The target is a DUF6879 domain-containing protein from Actinomycetes, and the binder is a nanobody. Residues are numbered sequentially along each chain as shown.

Target sequence: MGTPLTDDEFADQLRMFDHTAFRLELQPAYLEPSEHDTVAKFLAGSPEPPTQVPGLAAWFEQIAELTQQGKRIERVRVHEDPPTDYQRWERWIGRWNVEAGEEIHYLTRARAHEIGLLPAAGNVDWWLLDSSRLIMMRFDEVGHRISNELVTDPATVVQACAWRDLAVHYAAPTNARSAAA

Starting binder sequence: QVQLVESGGGLVQAGGSLRLSCAVSGRTDGTVGSGWFRQAPGKEREFVATIFRRLGTTLYADSVKGRFTISRDTAKNMVFLQMNSLKIEDTALYYCAVLLEPYFTGLDDPSRYEYWGQGTQVTVSS

This is the structural model for those sequences.
Amino acid sequence: MGTPLTDDEFADQLRMFDHTAFRLELQPAYLEPSEHDTVAKFLAGSPEPPTQVPGLAAWFEQIAELTQQGKRIERVRVHEDPPTDYQRWERWIGRWNVEAGEEIHYLTRARAHEIGLLPAAGNVDWWLLDSSRLIMMRFDEVGHRISNELVTDPATVVQACAWRDLAVHYAAPTNARSAAA
Amino acid sequence: QVQLVESGGGLVQAGGSLRLSCAVSGRTDGTVGSGWFRQAPGKEREFVATIFRRLGTTLYADSVKGRFTISRDTAKNMVFLQMNSLKIEDTALYYCAVLLEPYFTGLDDPSRYEYWGQGTQVTVSS
Repeated sequence: MGTPLTDDEFADQLRMFDHTAFRLELQPAYLEPSEHDTVAKFLAGSPEPPTQVPGLAAWFEQIAELTQQGKRIERVRVHEDPPTDYQRWERWIGRWNVEAGEEIHYLTRARAHEIGLLPAAGNVDWWLLDSSRLIMMRFDEVGHRISNELVTDPATVVQACAWRDLAVHYAAPTNARSAAA
Repeated sequence: QVQLVESGGGLVQAGGSLRLSCAVSGRTDGTVGSGWFRQAPGKEREFVATIFRRLGTTLYADSVKGRFTISRDTAKNMVFLQMNSLKIEDTALYYCAVLLEPYFTGLDDPSRYEYWGQGTQVTVSS
């Protein structure tokens, strides 16, 4: 039960948080139009620098600006084992995110079930902002984003904080030296 | 307030080069980056290039990739556009603009840029 957000309102939320942003990623693949060409090039063996993909370059700049301000941006990616094609691309690109200042952690789906995160957390991705509000992100079965909804219900937010803490506690960082920044 | 003053335009033969400069002054602590746009007569303003403030990442319109290079001198608050291998279709009024914090989508959308210079004319002749 949330308030629908437009794409611009969603982007505003990711710029306006004061302290922390945490993302839980649950889908095996995302069918994001702005990523389609660069993912295809990677899978064909001819990857392009992610800094030349406008949406990715903009995201890295946003990460760098926010972390320069002392804010934290963190995510846990739940991946298949073996990873999907999209997840192989995510692992390759993730070092640019980390270099810009994002903290990225990985869990296998099997491990997420073992620790009790799944199925309890469901199949909806979310951003938890300032431990006080959620943006629930719904995807169809092929990874098209259907909706973004702002949720501030206290019980829902408290539950998401608990899932974040569980996921972070059990996830391994991508690179401990990069994460130290 | 931010003020932008472009210079370096002029008449040049096709295949030639020009270097545009943009002096940026005033309060710039909210800007995310600087860009160049151009407008030919009877056409809409189109994106040319941008350079991000924090990481220095550069992005270009497909029509200018490999020919134009955006750069900056942060100590002097200057932004530059080196234009090589100029074509007749590059003829336009070239504008310097700043990208507002915190927008990171729509980099080619002029409405995302709050401050603009007056423009400098580039004319490419055959």

Everything that follows is computed rather than measured: the structures are predicted complexes, and binding was judged from how well their interfaces scored.

The first variant carried two swaps in the binder: phenylalanine in place of Leu55, in the second binding loop, and arginine in place of Phe104, in the third. In the starting design, which was our first baseline, Leu55 lay against Phe60, Glu61 and Ala64 of the target, and its backbone hydrogen-bonded to Glu61. Phe104 rested on the target's Ala58. The predicted outcome of the two swaps together was a large loss of binding to the target, so the baseline stayed as it was. The model no longer settled on a placement we could trust, so there were no new contacts to read. A bulkier ring at 55 and a charge beside an alanine could each plausibly hurt, but the pair cannot be split.

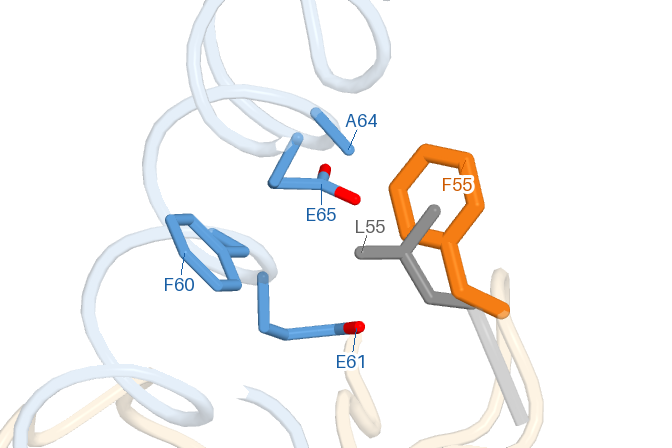
Phenylalanine in place of the binder's Leu55, laid onto the earlier design's pose, with the old side chain in gray, the new one in orange and the target's Phe60, Glu61, Ala64 and Glu65 in blue. Throughout, dashed lines are the polar contacts of just the one model drawn; some don't hold up in repeat predictions, and the text doesn't count them.

Next came glutamine in place of Tyr103, in the binder's third loop. The tyrosine had been lying against the target's Arg15. Glutamine in place of Tyr103 was predicted to leave the binder about as good as before, and the baseline was kept. The new side chain held no lasting contact with the target. Glutamine is polar and lacks the aromatic ring, so losing the Arg15 contact is no surprise. That the loss cost so little suggests the tyrosine had been contributing little.

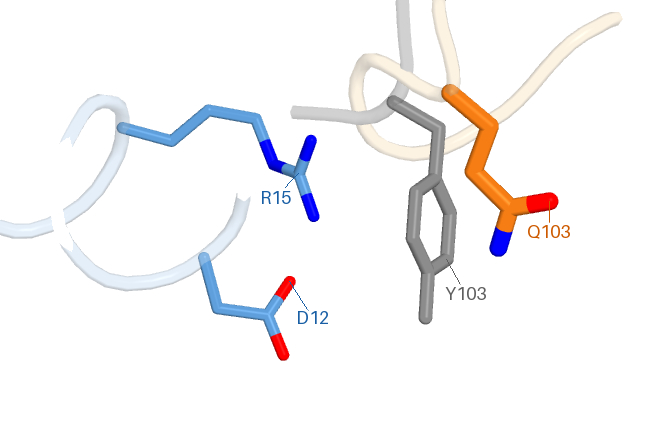
Glutamine in place of the binder's Tyr103, with the target's Asp12 and Arg15.

The third variant returned to that stretch with two swaps: phenylalanine in place of Tyr103, and glycine in place of Phe104. As before, Tyr103 sat on Arg15 of the target and Phe104 on Ala58. In silico, the double variant's affinity was on par with the running best, and neither swap was carried forward. Phe103 now reached a greasier set of target residues, Ala11, Leu14 and Trp59, along with Gln62. Gly104, with no side chain to offer, made only slight contact with Ala58. Perhaps the gain at one position offset the loss at its neighbor, though this variant alone can't show that.

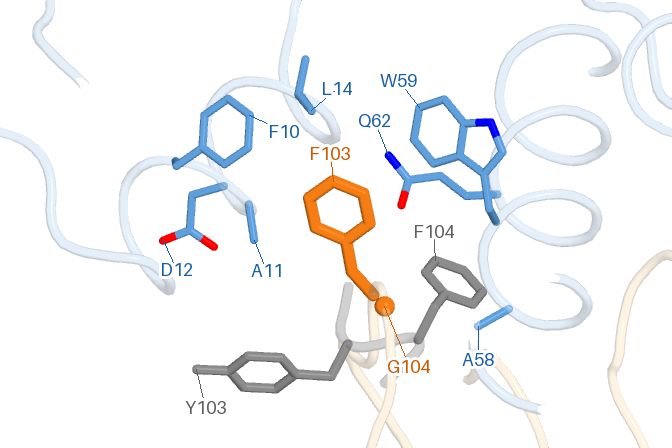
Phenylalanine in place of the binder's Tyr103 and glycine in place of Phe104, with the old binder laid onto the new pose and the target's Phe10, Ala11, Asp12, Leu14, Ala58, Trp59 and Gln62.

We then moved to the second loop, with lysine in place of Phe52. That phenylalanine covered Ala57 and Ala58 of the target and touched Glu61. Under lysine in place of Phe52, the interface with the target was predicted to become much weaker, and the baseline held. No dependable pose came back, so the lysine's own contacts are unknown. A negative charge was nearby in Glu61, yet that evidently didn't rescue the swap. The likely reason is that a flexible, charged chain is a poor substitute for an aromatic ring against two alanines.

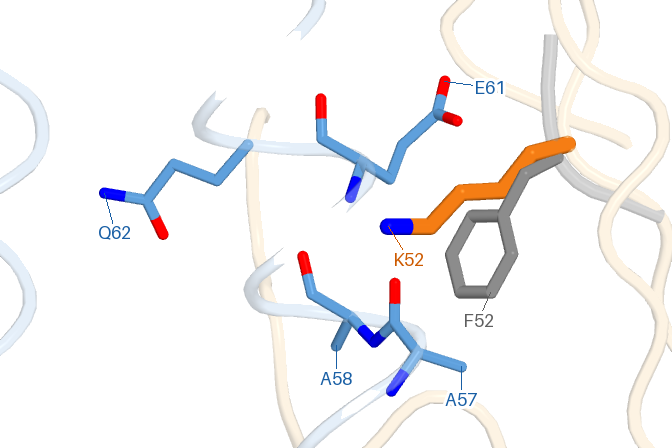
Lysine in place of the binder's Phe52, laid onto the earlier design's pose, with the target's Ala57, Ala58, Glu61 and Gln62.

Two positions along, the swap was methionine in place of Arg54. The arginine formed a salt bridge with the target's Glu65, lay along Ala64, Glu65 and Gln68, and hydrogen-bonded through its backbone to Glu61. The predicted outcome of methionine in place of Arg54 was a loss of binding to the target, a plain one, and the arginine stayed in the baseline. Met54 kept the backbone bond and still touched Glu61, Ala64, Glu65 and Gln68. So the area was still covered, but the salt bridge was gone: methionine has no charge to pair with Glu65, which probably explains the loss. The binder's Leu59 also lost its contact with Ala57.

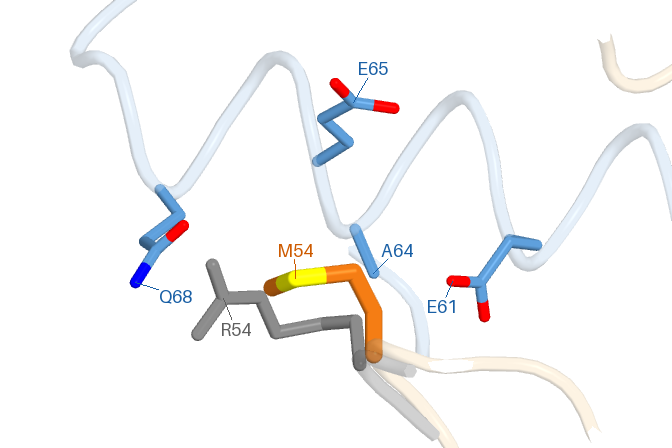
Methionine in place of the binder's Arg54, with the target's Glu61, Ala64, Glu65 and Gln68.

Back in the third loop, leucine went in place of Phe104, the residue resting on the target's Ala58. Leucine in place of Phe104 was predicted to leave the binder plainly stronger, and this variant became the new baseline. Leu104 touched Trp59 as well as Ala58, and the binder's neighboring Pro102 picked up a contact with Gln62. A smaller greasy side chain seems to suit this spot, perhaps because it fits between the alanine and the tryptophan more easily than a ring does.

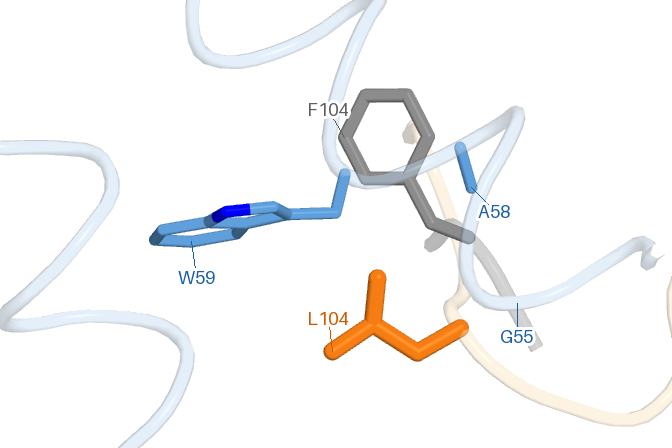
Leucine in place of the binder's Phe104, with the old binder laid onto the new pose and the target's Gly55, Ala58 and Trp59.

With Leu104 in place, isoleucine was tried in place of Leu55, which still lay on Phe60, Glu61 and Ala64 and still bonded to Glu61 through its backbone. In silico, the affinity of this variant declined sharply relative to the running best, and Leu55 was retained. Again the model gave no pose worth trusting. Isoleucine is as greasy as leucine and the same size, so neither property accounts for the drop. What differs is shape, with the branch closer to the backbone, and that is the likeliest culprit.

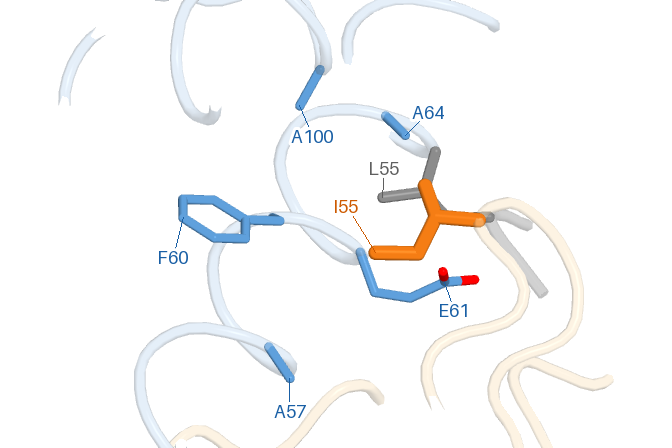
Isoleucine in place of the binder's Leu55, with the target's Ala57, Phe60, Glu61, Ala64 and Ala100.

The next swap was phenylalanine in place of Pro102, in the third loop, where the proline touched Arg15 and Gln62 of the target. Under phenylalanine in place of Pro102, the interface was predicted to become much stronger, and the swap joined Leu104 in a new baseline. Phe102 lay across Glu61, Gln62 and Glu65, and its backbone hydrogen-bonded to Arg15. In the second loop, the backbones of Gly56 and Thr57 now bonded to Glu61, and Thr57 made a further hydrogen bond to it, while Phe52 lost Ala57 and Arg53 lost its backbone bond. The larger aromatic surface probably helped by covering more of the target.

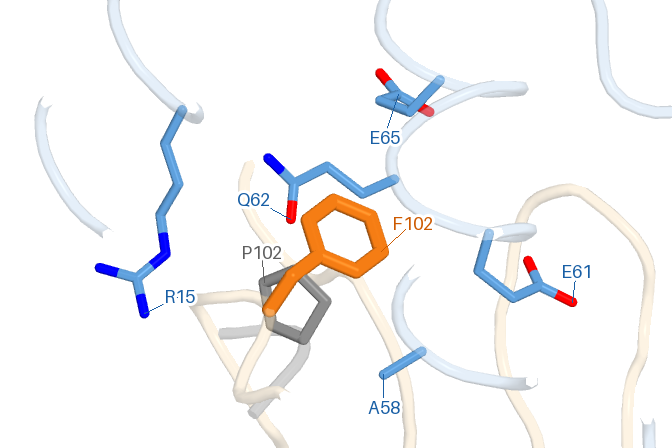
Phenylalanine in place of the binder's Pro102, with the target's Arg15, Ala58, Glu61, Gln62 and Glu65.

Two swaps came together after that: methionine in place of Phe52 and valine in place of Leu107. Phe52 was touching Ala58 and Glu61 of the target, and Leu107, in the third loop, was touching Pro54. The predicted outcome of the pair was a large loss of binding to the target, and the baseline didn't move. The whole pose shifted. Met52 kept only Glu61, Val107 touched Ala58 instead of Pro54, and Arg53 lost a salt bridge with Glu65. Both new side chains are greasy but fill space differently from the old ones, so poorer packing is a fair guess, though we can't say which swap did the harm.

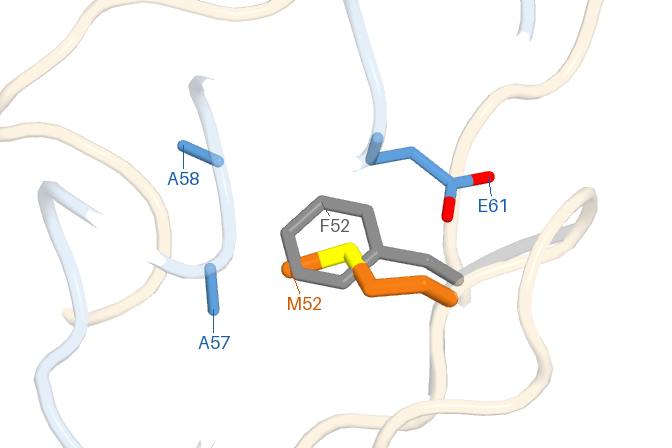
Methionine in place of the binder's Phe52, with the target's Ala57, Ala58 and Glu61.

Then came isoleucine in place of Thr57, in the second loop. The threonine touched Thr51 and Glu61 of the target, and hydrogen-bonded to Glu61 both through its backbone and by a further bond. Isoleucine in place of Thr57 was predicted to leave an equally good binder, and it was not carried forward. Ile57 kept the backbone bond, gave up the other, and added Ala57 and Phe60 to its contacts. It looks like an even trade, one polar contact for more greasy surface.

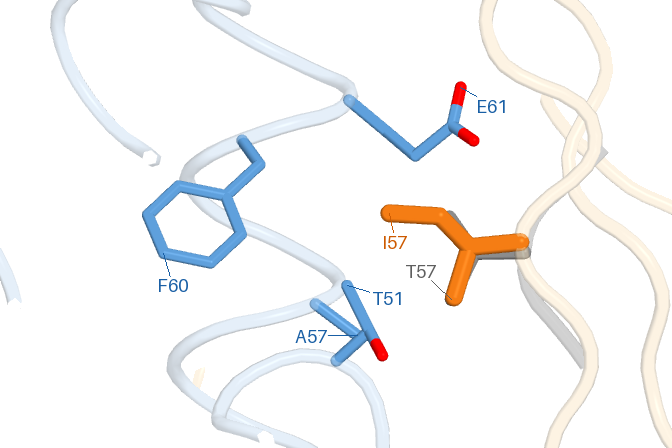
Isoleucine in place of the binder's Thr57, with the target's Thr51, Ala57, Phe60 and Glu61.

The following variant put tyrosine at two places, in place of Arg54 and in place of Glu101. Arg54 had its salt bridge with the target's Glu65 and its contacts with Ala64, Glu65 and Gln68. Glu101, in the third loop, was paired with Arg15. In silico, the double variant's affinity was on par with the running best, and the baseline stood. Tyr54 hydrogen-bonded to Glu65 and kept its backbone bond to Glu61, while Tyr101 still lay against Arg15 without the salt bridge. Tyrosine's polar group may partly stand in for arginine's charge at Glu65, but with two swaps at once that remains a suggestion.

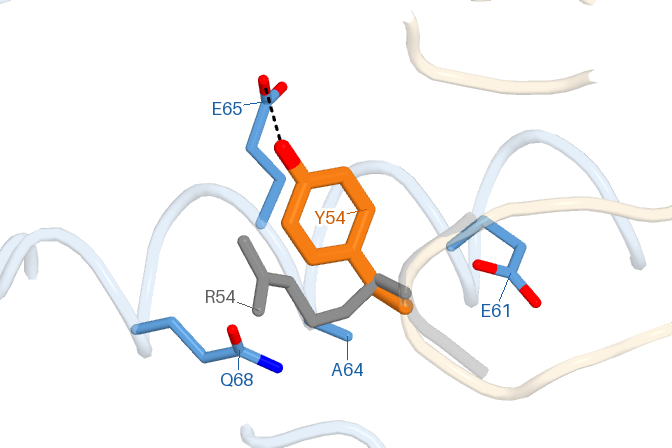
Tyrosine in place of the binder's Arg54, with the target's Glu61, Ala64, Glu65 and Gln68.

Position 107 came up again, this time alone, with aspartate in place of Leu107, which was touching the target's Pro54. Under aspartate in place of Leu107, the interface was predicted to become much weaker, so the leucine stayed. Asp107 only grazed Pro54, Gly55 and Ala58, and Leu104 lost both Ala58 and Trp59. A few contacts appeared elsewhere, including one from Arg54 to Gln68, evidently without making up the difference. A small charged group has little to gain beside proline and alanine, which probably explains the result.

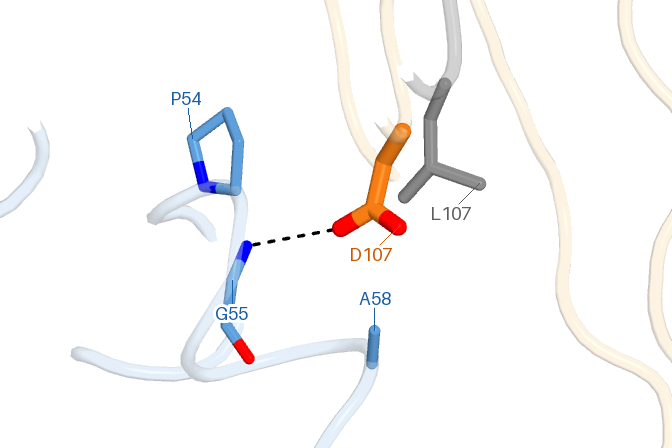
Aspartate in place of the binder's Leu107, with the target's Pro54, Gly55 and Ala58.

In the binder's first loop, isoleucine went in place of Thr31, a residue with no lasting contact with the target. The predicted outcome of isoleucine in place of Thr31 was no real change in binding to the target, and the threonine was kept. Ile31 made no lasting contact either. The simplest reading is that this position lies outside the interface, so a greasier side chain there has nothing to act on.

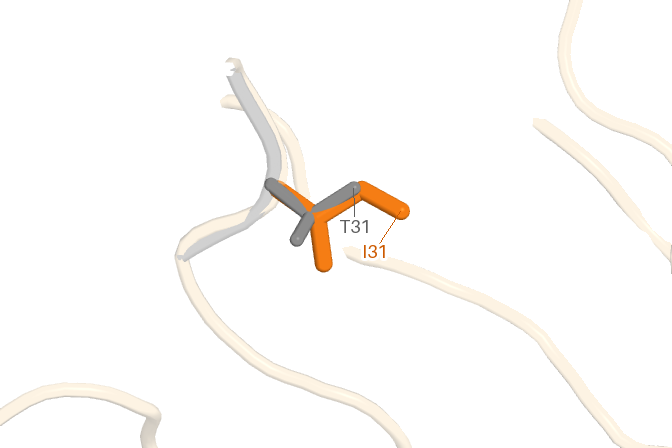
Isoleucine in place of the binder's Thr31, with no target residue close enough to be drawn.

Isoleucine was also tried in place of Gly56, in the second loop, where the glycine's backbone hydrogen-bonded to the target's Glu61. Isoleucine in place of Gly56 was predicted to leave a plainly weaker binder, and the baseline was unchanged. The backbone bond to Glu61 survived, and the added side chain brought no recorded contact of its own. The contacts don't explain the decline.

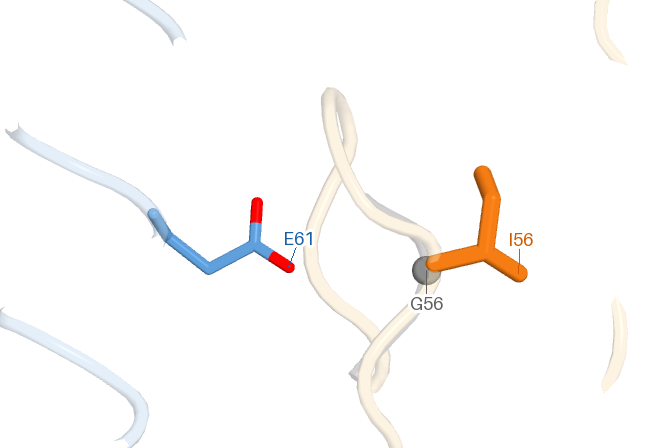
Isoleucine in place of the binder's Gly56, with the target's Glu61.

Next was serine in place of Phe102, the aromatic residue lying over Glu61, Gln62 and Glu65 with its backbone bonded to Arg15. In silico, this variant's affinity fell far below the running best, and Phe102 stayed. Ser102 did little more than brush Ala58. The hydrogen bonds from Gly56 and Thr57 to Glu61 disappeared too, although Phe52 regained Ala57. Serine is small and polar, so it likely can't cover the surface that the ring had covered.

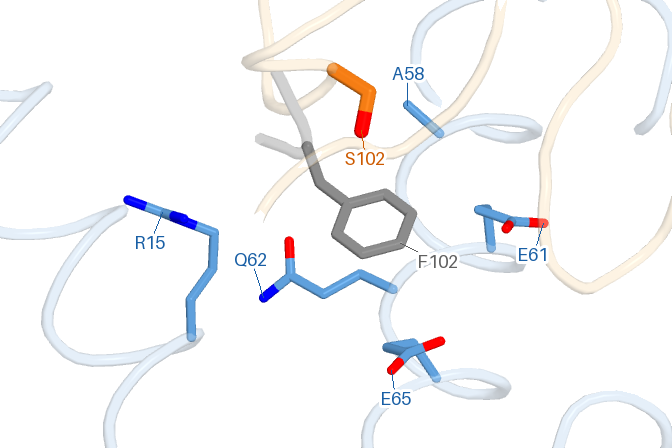
Serine in place of the binder's Phe102, with the target's Arg15, Ala58, Glu61, Gln62 and Glu65.

Glycine then went in place of Leu104, which was touching Ala58 and Trp59 of the target. Under glycine in place of Leu104, the interface was predicted to become plainly weaker, and the leucine remained. Gly104 had only a passing contact with Gly55. The second loop rearranged, losing the bonds from Gly56 and Thr57 to Glu61 and gaining others from the backbones of Arg53 and Thr58. The probable cause is the loss of leucine's greasy side chain beside the alanine and tryptophan.

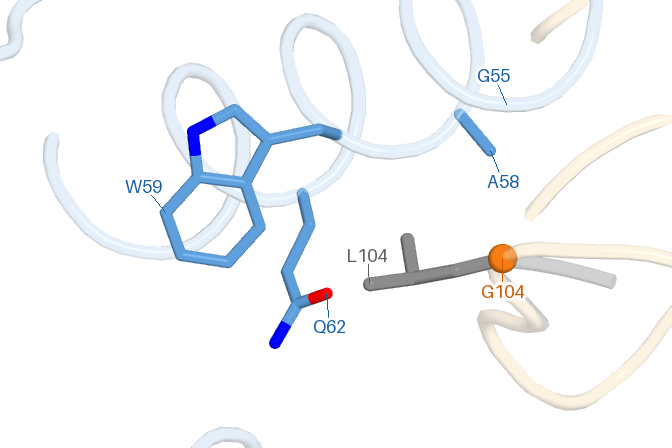
Glycine in place of the binder's Leu104, with the target's Gly55, Ala58, Trp59 and Gln62.

The next variant paired isoleucine in place of Thr57 with arginine in place of Glu101. Thr57 touched Thr51 and Glu61 and hydrogen-bonded to Glu61, and Glu101 held its salt bridge with Arg15. The predicted outcome of the two swaps was a plain gain in binding to the target, and both entered the new baseline, alongside Phe102 and Leu104. Ile57 made the same contacts as when tried alone, while Arg101 formed a salt bridge with Asp12, despite sitting near the like charge of Arg15. Since isoleucine alone had made no real difference, the new charge pair is a reasonable suspect, but arginine was never tested by itself.

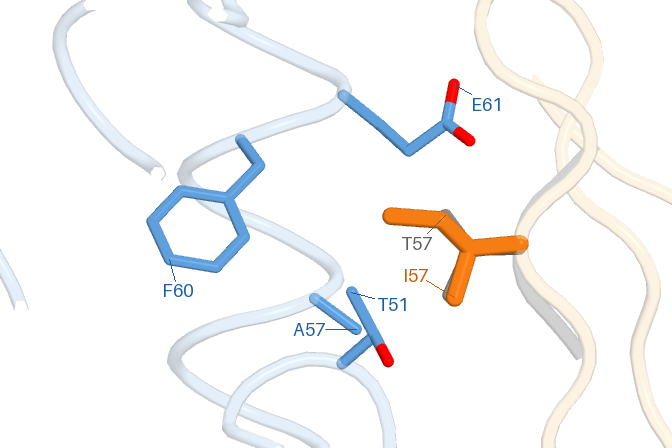
Isoleucine in place of the binder's Thr57, with the target's Thr51, Ala57, Phe60 and Glu61.

From that baseline, tyrosine went in place of Leu55 and histidine in place of Ile57. Leu55 lay on Phe60, Glu61 and Ala64, and Ile57 on Thr51, Ala57, Phe60 and Glu61, each with a backbone bond to Glu61. The pair was predicted to leave a much weaker binder, and the baseline held. Both backbone bonds survived and His57 added a hydrogen bond to Glu61, but both residues lost Phe60. Arg53 lost its salt bridge with Glu65, and Leu59 lost Gln52 and Ala57. Two more polar side chains may simply suit the greasy patch around Phe60 less well, though their effects can't be separated.

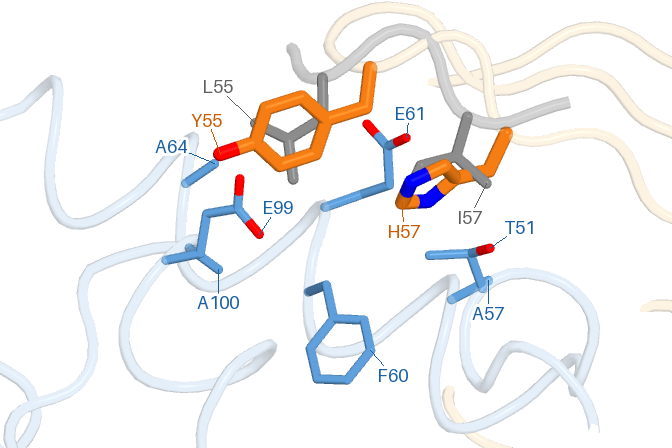
Tyrosine in place of the binder's Leu55 and histidine in place of Ile57, with the target's Thr51, Ala57, Phe60, Glu61, Ala64, Glu99 and Ala100.

That left the baseline with Ile57, Arg101, Phe102 and Leu104 as the best design overall, predicted to bind far better than the starting one.

Best binder sequence: QVQLVESGGGLVQAGGSLRLSCAVSGRTDGTVGSGWFRQAPGKEREFVATIFRRLGITLYADSVKGRFTISRDTAKNMVFLQMNSLKIEDTALYYCAVLLRFYLTGLDDPSRYEYWGQGTQVTVSS

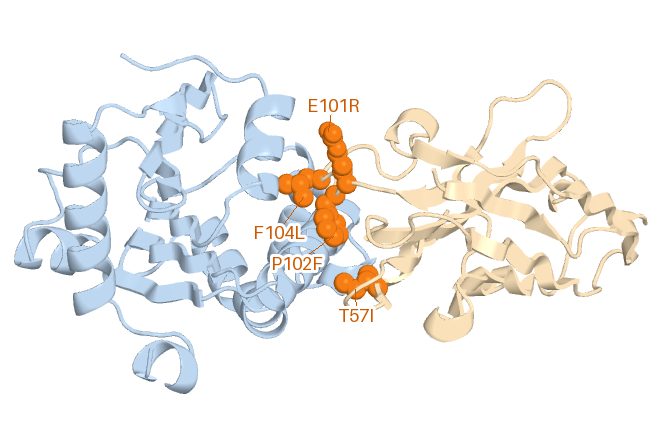
The whole final complex, with the target in pale blue, the binder in pale orange and the side chains that differ from the start shown as orange spheres.

So what does this target want from a binder? The predictions favor covering a helical surface that is greasy around Ala57, Ala58, Trp59 and Phe60 and acidic at Glu61 and Glu65. In the second loop, they favor an aromatic residue at 52, where lysine failed alone and methionine failed in a pair. They favor leucine at 55: isoleucine failed alone, and both aromatic replacements failed in pairs. Position 54 wants a partner for Glu65. Arginine serves well, methionine doesn't, and tyrosine may be tolerable. Glycine is preferred at 56, for reasons the contacts don't reveal, while 57 accepts threonine or isoleucine.

In the third loop, the predictions favor a large aromatic at 102 and leucine at 104, where phenylalanine was serviceable but weaker. They also favor leucine at 107, with aspartate clearly unsuitable and valine in doubt because it was tested only in a pair. Arginine at 101 looks promising for reaching Asp12, but it too was seen only in company. Positions 31 and 103 appear to matter little. The things to avoid are charge or lost bulk against the greasy patch, and the assumption that one greasy side chain can stand in for another, because at position 55 even leucine's closest relative was predicted to fail.